Shaping a nanobody against a YciI family protein

A phenylalanine in a helix, with an arginine and several acidic side chains nearby, marked the binding site on the target, a YciI family protein from Alphaproteobacteria. All structures and binding changes described here were computed by a model that scored predicted interfaces, and none was measured.

The target sequence, possibly a single domain of the protein: MHDQSTNQRADPADMAEVERLKALMLKKPYFMMTRTMLDPARMPEVMLQHYRWVIGLEKANKILLSGPVSDKAGKPGAGVTIFRAESFEEAEAMADADPFVSFGAVTYTMQRWQLNEGRITLQFDLSDQSCVIS

The starting nanobody: QVQLVESGGGLVQVGGSLRLSCVVSGSSSRIYSMGWYRQAPGKRREMVADINRAGATLYAGSVKGRFTISRDNAKKTSYLQMNNVKPEDTGVYYCRLASPEIYWGQGTQVTVSS

Co-folded model of the target and the binder:
């Protein structure tokens, strides 16, 4: 993101084009839960409960996207979940109910995340009624 | 700053009962879970039981049906009720607190005698 408030050399035409581009964007707000490992040995003990929690929320239309993370070496992290929520308080109430959180396997941070850009493609082949999401 | 004080340990006969308590002091009100671990001589510390704020519980298979964990959120206290104890239950019992950090008590000795 370009920080226009501190850029003393910004070309006015560039700034006008930036505002035009931003005006076309989706700009839908969500809440991003980022999990950080606290006690990895606890994870297997509550793994099933965690997946039931996240899938339950997905089916209740409370999750935009969710998934595990890993670092460059492939070491697994604890994951990211992006909530449909109206406030930090609502999002934090859902996050606190994550069994990974409530049994002390992970801690988390919460950030407001604005969805501006992306592409989702849905392909339907009629010959076998299949759907592919990419 | 956070302190965990275990109590209730001691000598108990096989088949008997004992109740352990763990009191939390110096912490914020945000306690996620309170649990009990144990360590026998020459062995690793192992989970015995844990209970979260909503009252959901975890138990080691070796203690299911014999041990019960509970908590009193107002007193910031967890309890481990140990029934029908066996010689294998002998060890140092440690209180564990998750609050988004992990804290441990100093431990209390439980000795099961025949």
């Amino acid at each position: 993101m370009h920080d226009q408030s501190t850029n003393q050399r910004a070309d006015p035409a560039d700034m006008a084009e930036v505002e035009r581009l931003k005006a076309l964007m989706l700009k839908k707000p969500y809440f991003m839960m980022t999990r950080t490992m606290l006690d990895p040995a606890r994870m297997p003990e509550v793994m099933l409960q965690h997946y039931r929690w996240v899938i339950g929320l997905e089916k209740a239309n409370k999750i935009l996207l969710s998934g595990p993370v890993s670092d460059k070496a492939g070491k697994p992290g604890a994951g990211v979940t992006i909530f449909r929520a109206e406030s930090f308080e609502e999002a934090e109430a859902m996050a606190d109910a994550d069994p990974f959180v409530s049994f002390g396997a992970v801690t988390y941070t919460m950030q407001r995340w604005q969805l501006n850009e992306g592409r989702i493609t849905l392909q339907f082949d009629l010959s076998d009624q299949s759907c592919v999401i990419s | 700053q956070v302190q965990l004080v275990e109590s209730g340990g001691g000598l108990v006969q096989v088949g008997g009962s004992l109740r352990l308590s763990c009191v939390v002091s110096g912490s914020s009100s945000r306690i996620y879970s309170m649990g009990w671990y144990r360590q026998a001589p020459g062995k690793r510390r192992e989970m015995v039981a844990d209970i979260n704020r909503a009252g959901a519980t975890l138990y080691a298979g070796s203690v299911k049906g014999r041990f019960t964990i509970s908590r009193d959120n107002a007193k910031k206290t967890s309890y481990l009720q140990m029934n029908n104890v066996k010689p294998e239950d002998t060890g140092v019992y440690y209180c564990r607190l998750a609050s988004p950090e992990i804290y441990w008590g100093q431990g209390t000795q439980v000795t099961v005698s025949s």

Residues are numbered sequentially along each chain, without an antibody numbering scheme. In the starting model, the nanobody's Ser33, Asn52, Ala56 and Leu58 surrounded the target's Phe103. Its Arg30, Asp50 and Arg96 formed salt bridges with the target's Asp96, Arg42 and Asp39, respectively. Each candidate was made by editing the running best nanobody and was compared with it.

The first candidate changed isoleucine 51 to leucine and isoleucine 102 to histidine, and its predicted binding was weaker. Ile51 in CDR2 had only grazed the target's Phe103, while Ile102 in CDR3 had packed against the target's Leu38. Histidine is a more polar partner for leucine, but with paired edits and no reliable modelled pose, the cause stayed uncertain.

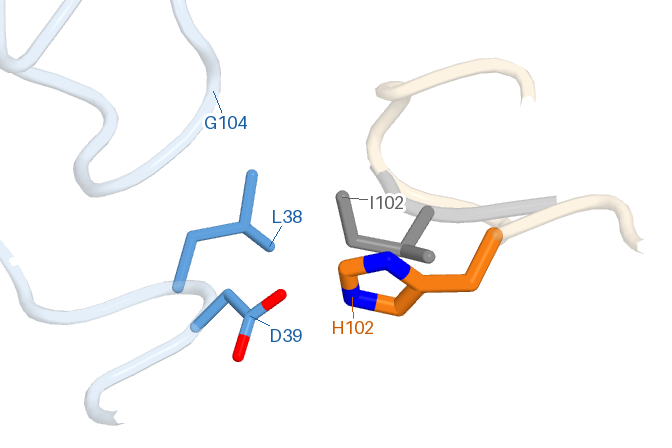
Isoleucine 102 to histidine near the target's Leu38 and Asp39, with the old side chain gray, the new one orange and target residues blue. These views use one predicted model apiece and draw its polar contacts as dashes; the text goes by what most predictions agree on, which may be fewer bonds.

Changing only isoleucine 102 to asparagine was predicted to weaken binding. The model could not place this candidate confidently. Asparagine is close to isoleucine in size but polar, so the result suggested that the target's Leu38 favored a hydrophobic neighbor.

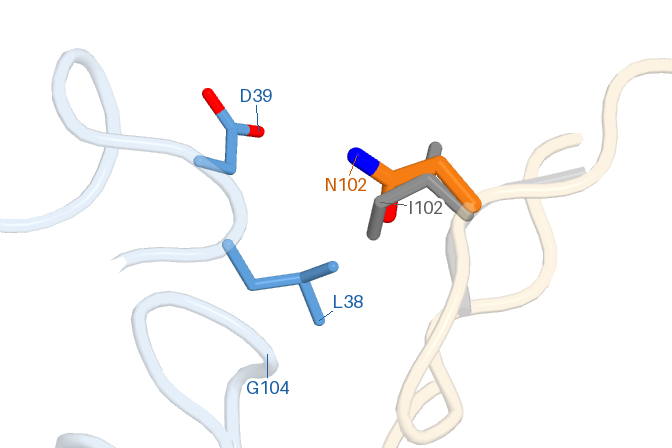
Isoleucine 102 to asparagine, overlaid on the earlier pose, near the target's Leu38 and Asp39.

A candidate combining serine 33 to isoleucine with aspartate 50 to threonine underperformed in silico. Ser33 in CDR1 had rested against the target's Phe103, and Asp50 in CDR2 had paired with the target's Arg42. No dependable pose emerged, and either the added bulk or the lost charge could have been responsible.

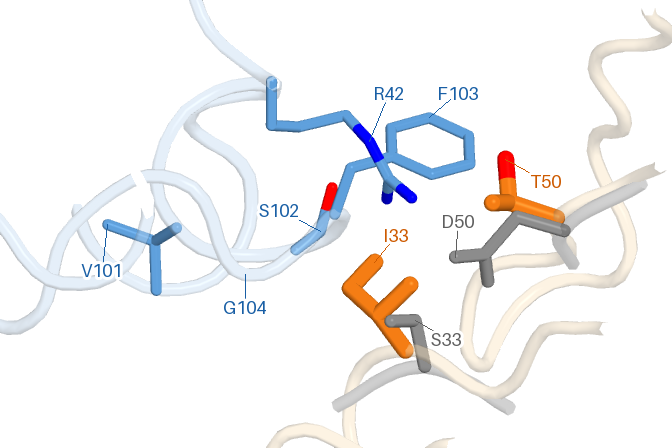
Serine 33 to isoleucine and aspartate 50 to threonine, overlaid on the earlier pose, near the target's Arg42 and Phe103.

With tyrosine 32 to histidine and leucine 58 to aspartate, the nanobody was predicted to bind more weakly. Tyr32 in CDR1 had covered the target's Val101 and Ser102, and Leu58 in CDR2 had lain against its Arg42, Val46 and Phe103. Both replacements offered less nonpolar surface, a plausible cost, although their contacts could not be modelled with confidence.

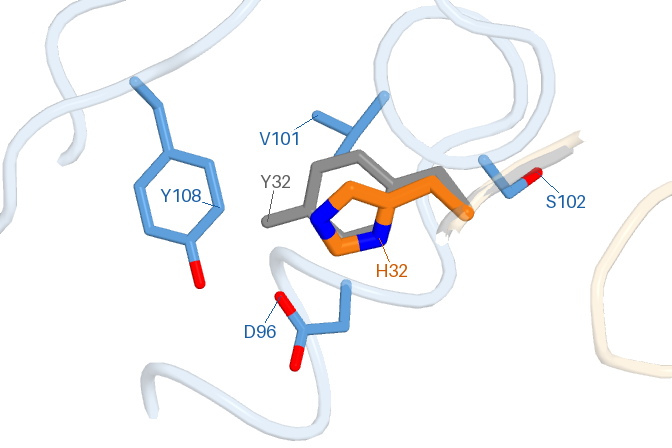
Tyrosine 32 to histidine, overlaid on the earlier pose, near the target's Asp96, Val101 and Ser102.

Leucine 58 to glutamate, made alone, also gave weaker predicted binding. A carboxylate might in principle pair with the target's Arg42, but here it would also adjoin the target's nonpolar Val46 and Phe103 and approach its acidic Glu45. The pose was uncertain, and leucine's hydrophobic fit appeared to be worth more than a possible salt bridge.

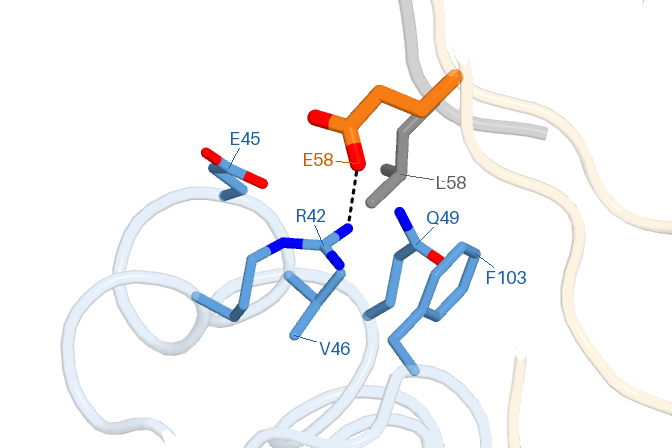
Leucine 58 to glutamate near the target's Arg42, Glu45, Val46 and Phe103.

The edit of serine 33 to phenylalanine was predicted to weaken binding. Aromatic rings often stack well, but the small serine already reached the target's Phe103. No convincing pose was found, and a likely reading was that the position had no room for a ring.

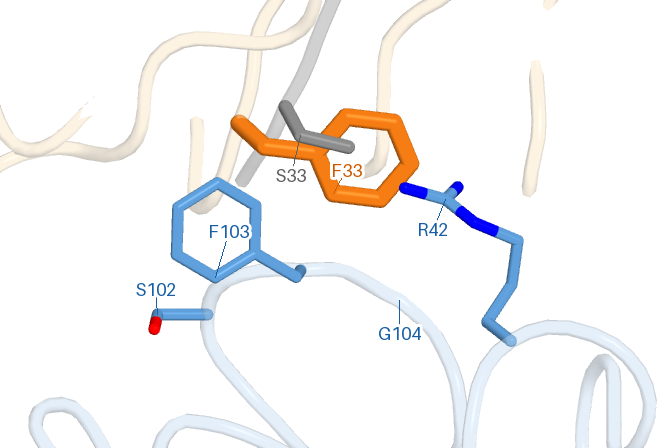
Serine 33 to phenylalanine near the target's Ser102, Phe103 and Gly104.

Aspartate 50 to serine together with leucine 58 to tyrosine underperformed in silico. Serine could not keep the salt bridge to the target's Arg42, and tyrosine put a larger side chain where leucine had met the target's Val46 and Phe103. The arrangement remained unresolved, and neither edit could be singled out.

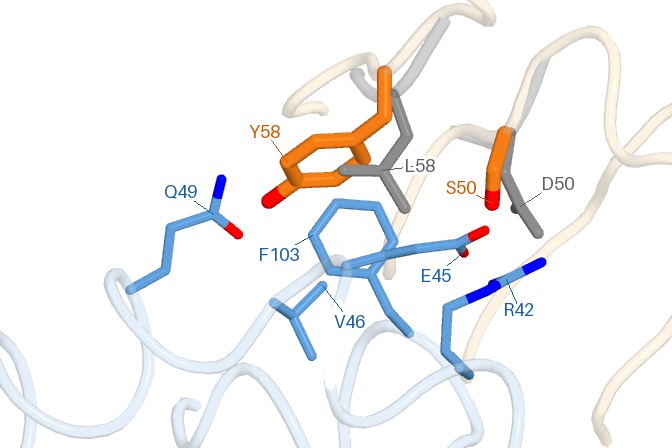
Leucine 58 to tyrosine and aspartate 50 to serine, overlaid on the earlier pose, near the target's Arg42, Val46 and Phe103.

Arginine 30 to lysine and tyrosine 32 to isoleucine, both in CDR1, were together predicted to strengthen binding. Lys30 had no persistent contact, whereas Arg30 had bridged to the target's Asp96. Ile32 still packed against the target's Ser102 but no longer against its Val101. These losses did not explain the gain. The candidate became the running best, carrying both edits forward.

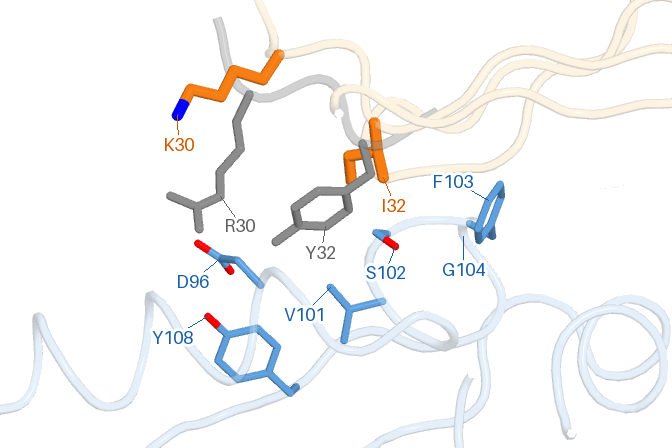
Tyrosine 32 to isoleucine and arginine 30 to lysine near the target's Asp96, Val101 and Ser102.

After threonine 57 to alanine in CDR2, predicted binding was weaker. Both side chains merely brushed the target's Phe103, though threonine also skimmed its Gln49. Elsewhere, the nanobody's Asp50 and Leu58 stopped packing against the target's Arg42, and the nanobody's Arg96 lost a hydrogen bond to the backbone of the target's Gly104. Threonine may therefore have helped position the contacting residues.

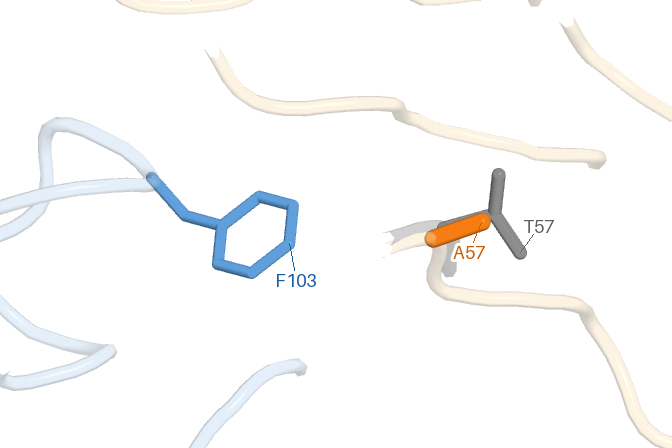
Threonine 57 to alanine near the target's Phe103.

A candidate with asparagine 52 to serine and isoleucine 102 to threonine was predicted to bind more weakly. Asn52 in CDR2 had hydrogen-bonded to the target's Ser102 and leaned on its Phe103, while Ile102 now lay against the target's Leu38 and Asp39. Either shorter replacement might have fallen out of reach, but no trustworthy pose showed this.

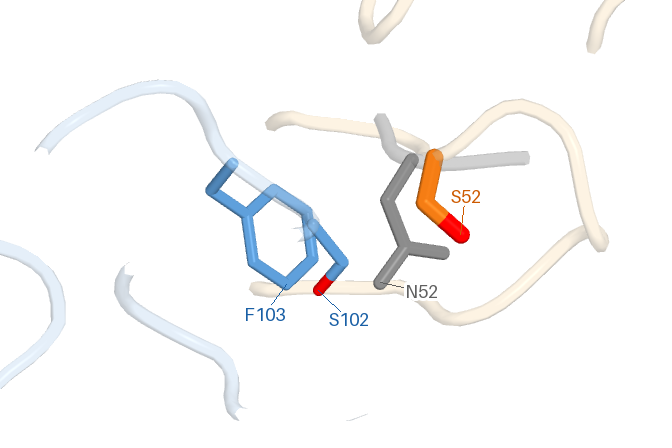
Asparagine 52 to serine near the target's Ser102 and Phe103.

Combining isoleucine 32 to methionine with leucine 58 to tyrosine made predicted binding far weaker. Ile32 had touched the target's Ser102, and Leu58 its Arg42, Val46 and Phe103. As with the earlier Tyr58 candidate, no reliable pose emerged. Crowding at position 58 would fit both results, although that edit was never made alone.

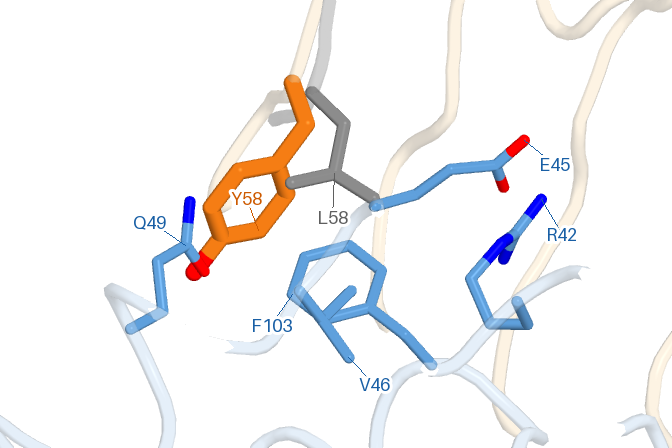
Leucine 58 to tyrosine, overlaid on the earlier pose, near the target's Arg42, Val46 and Phe103.

Glutamate 101 to arginine in CDR3 outperformed the running best in silico. Glutamate had made no lasting contact, and arginine only grazed the target's Leu38, so direct contacts explained little. Reversing the charge may have made the loop more compatible with nearby acidic groups such as the target's Asp39. This candidate became the running best.

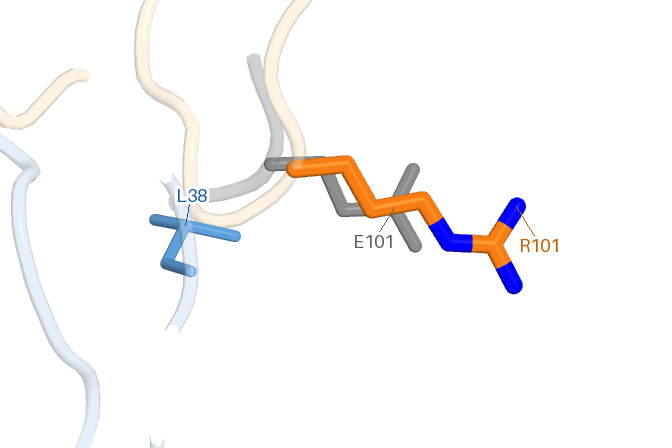
Glutamate 101 to arginine near the target's Leu38.

With serine 33 to phenylalanine and arginine 96 to tyrosine, the nanobody was predicted to bind far more weakly. Arg96 in CDR3 had bridged to the target's Asp39 and hydrogen-bonded to its Gly104 backbone, despite lying near the target's positively charged Arg42. Tyrosine removed that repulsion along with the salt bridge. The pose was unresolved, and Phe33, already unfavorable alone beside the target's Phe103, probably contributed.

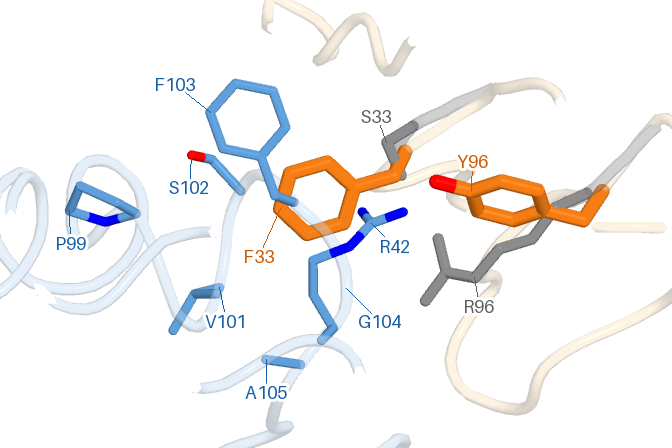
Serine 33 to phenylalanine and arginine 96 to tyrosine, overlaid on the earlier pose, near the target's Arg42, Phe103 and Gly104.

Isoleucine 32 to threonine, paired with alanine 56 to valine, was predicted to weaken binding. Where isoleucine had packed against the target's Ser102, threonine only skimmed that residue and its neighbors Val101 and Gly104. Val56 in CDR2 kept alanine's contact with the target's Phe103, but the nanobody's Leu58 no longer packed against the target's Arg42. Looser packing was a plausible cause, attributable to either edit.

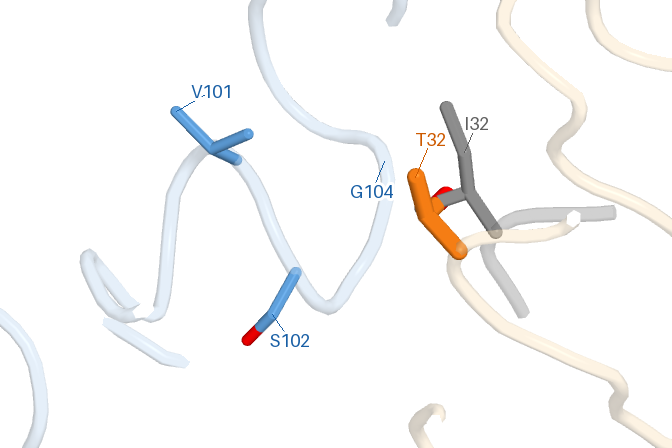
Isoleucine 32 to threonine near the target's Val101, Ser102 and Gly104.

The single edit of aspartate 50 to glutamine underperformed in silico. Glutamine stayed against the target's Phe103 and hydrogen-bonded to its Glu45, but gave up the salt bridge to its Arg42. The nanobody's Tyr37 and Arg96 gained packing on that arginine, while its Leu58 lost such packing and its Ala56 slipped from the target's Phe103. The new contacts apparently could not replace the charge pair, consistent with the other neutral residues tried here.

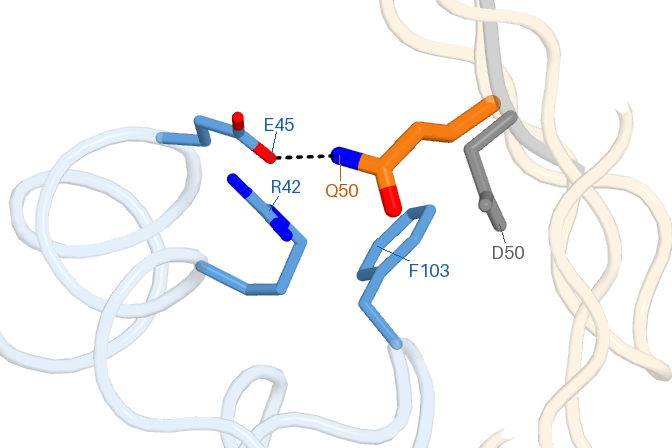
Aspartate 50 to glutamine near the target's Arg42, Glu45 and Phe103.

Predicted binding was stronger after isoleucine 32 to tyrosine and proline 100 to arginine. The restored Tyr32 packed against the target's Asp96 and Val101 as well as its Ser102, and hydrogen-bonded to that aspartate. The nanobody's Lys30 now formed a salt bridge with the same residue, although its Tyr37 lost a hydrogen bond to the target's Glu45. Arg100 in CDR3 grazed the target's Leu38, as proline had, and also its Thr107. The contacts pointed toward CDR1, but the edits were not separated. Both entered the running best.

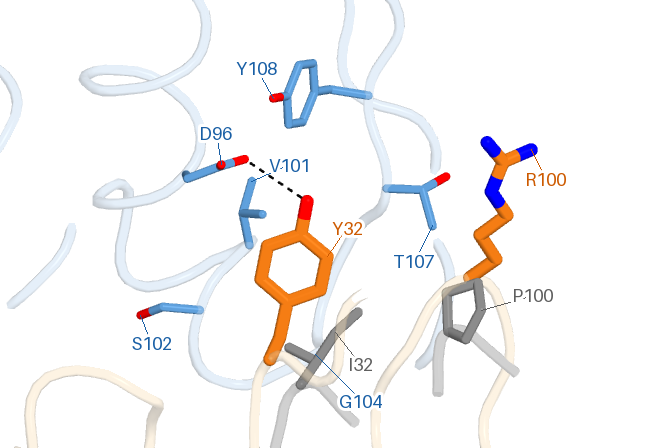
Isoleucine 32 to tyrosine and proline 100 to arginine near the target's Asp96, Val101, Ser102 and Thr107.

Threonine 57 to glutamine left predicted binding about the same, and the running best stood. Both residues lay at the fringe of the target's Phe103. Given the earlier alanine result, this position seemed to accept different polar side chains better than truncation.

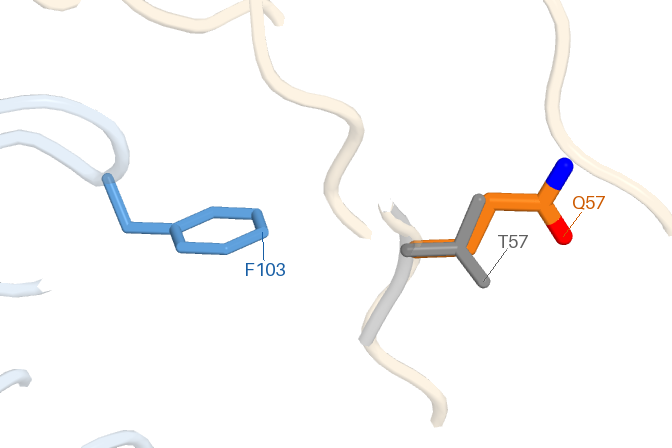
Threonine 57 to glutamine near the target's Phe103.

Arginine 100 to phenylalanine performed about equally in silico and was not kept. Both side chains made only glancing contact with the target's Leu38 and Thr107, suggesting that a positive charge was not required here.

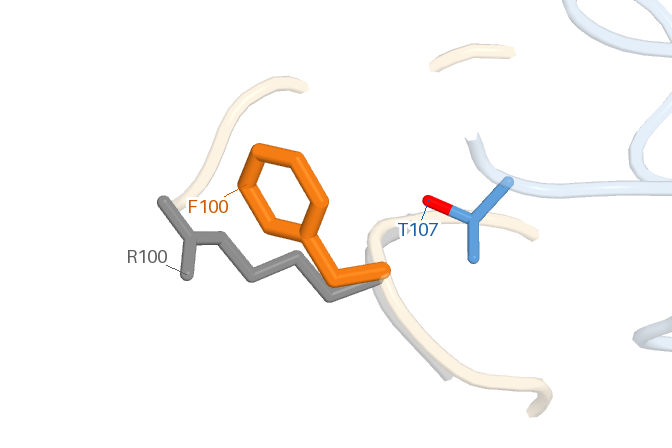
Arginine 100 to phenylalanine near the target's Thr107.

The best design overall therefore carried arginine 30 to lysine, proline 100 to arginine and glutamate 101 to arginine, with Tyr32 restored. It was predicted to bind far more tightly than the starting nanobody, and its modelled interface was moderately confident.

The final sequence: QVQLVESGGGLVQVGGSLRLSCVVSGSSSKIYSMGWYRQAPGKRREMVADINRAGATLYAGSVKGRFTISRDNAKKTSYLQMNNVKPEDTGVYYCRLASRRIYWGQGTQVTVSS

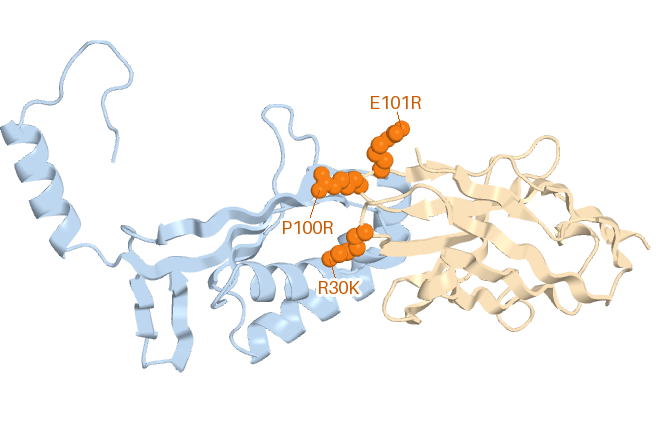
The final complex, with the target pale blue, the nanobody pale orange and side chains that differ from the start as orange spheres.

The predictions favored a binder that enclosed the target's Phe103 with modest side chains: small Ser33 and Ala56, hydrogen-bonding Asn52 and hydrophobic Leu58. Around that center, the best design offered acidic Asp50 to the target's Arg42, basic Arg96 to its Asp39, Lys30 and Tyr32 to its Asp96, and hydrophobic Ile102 to its Leu38, with framework Tyr37 and Met47 meeting the target's Arg42 and Glu45. At the binder's edge, arginine was favored over glutamate at 101, and position 100 tolerated either arginine or phenylalanine. The predictions argued against bulk at binder position 33, a neutral residue at 50, alanine at 57, an acid or possibly a large ring at 58, and polar replacements at 102.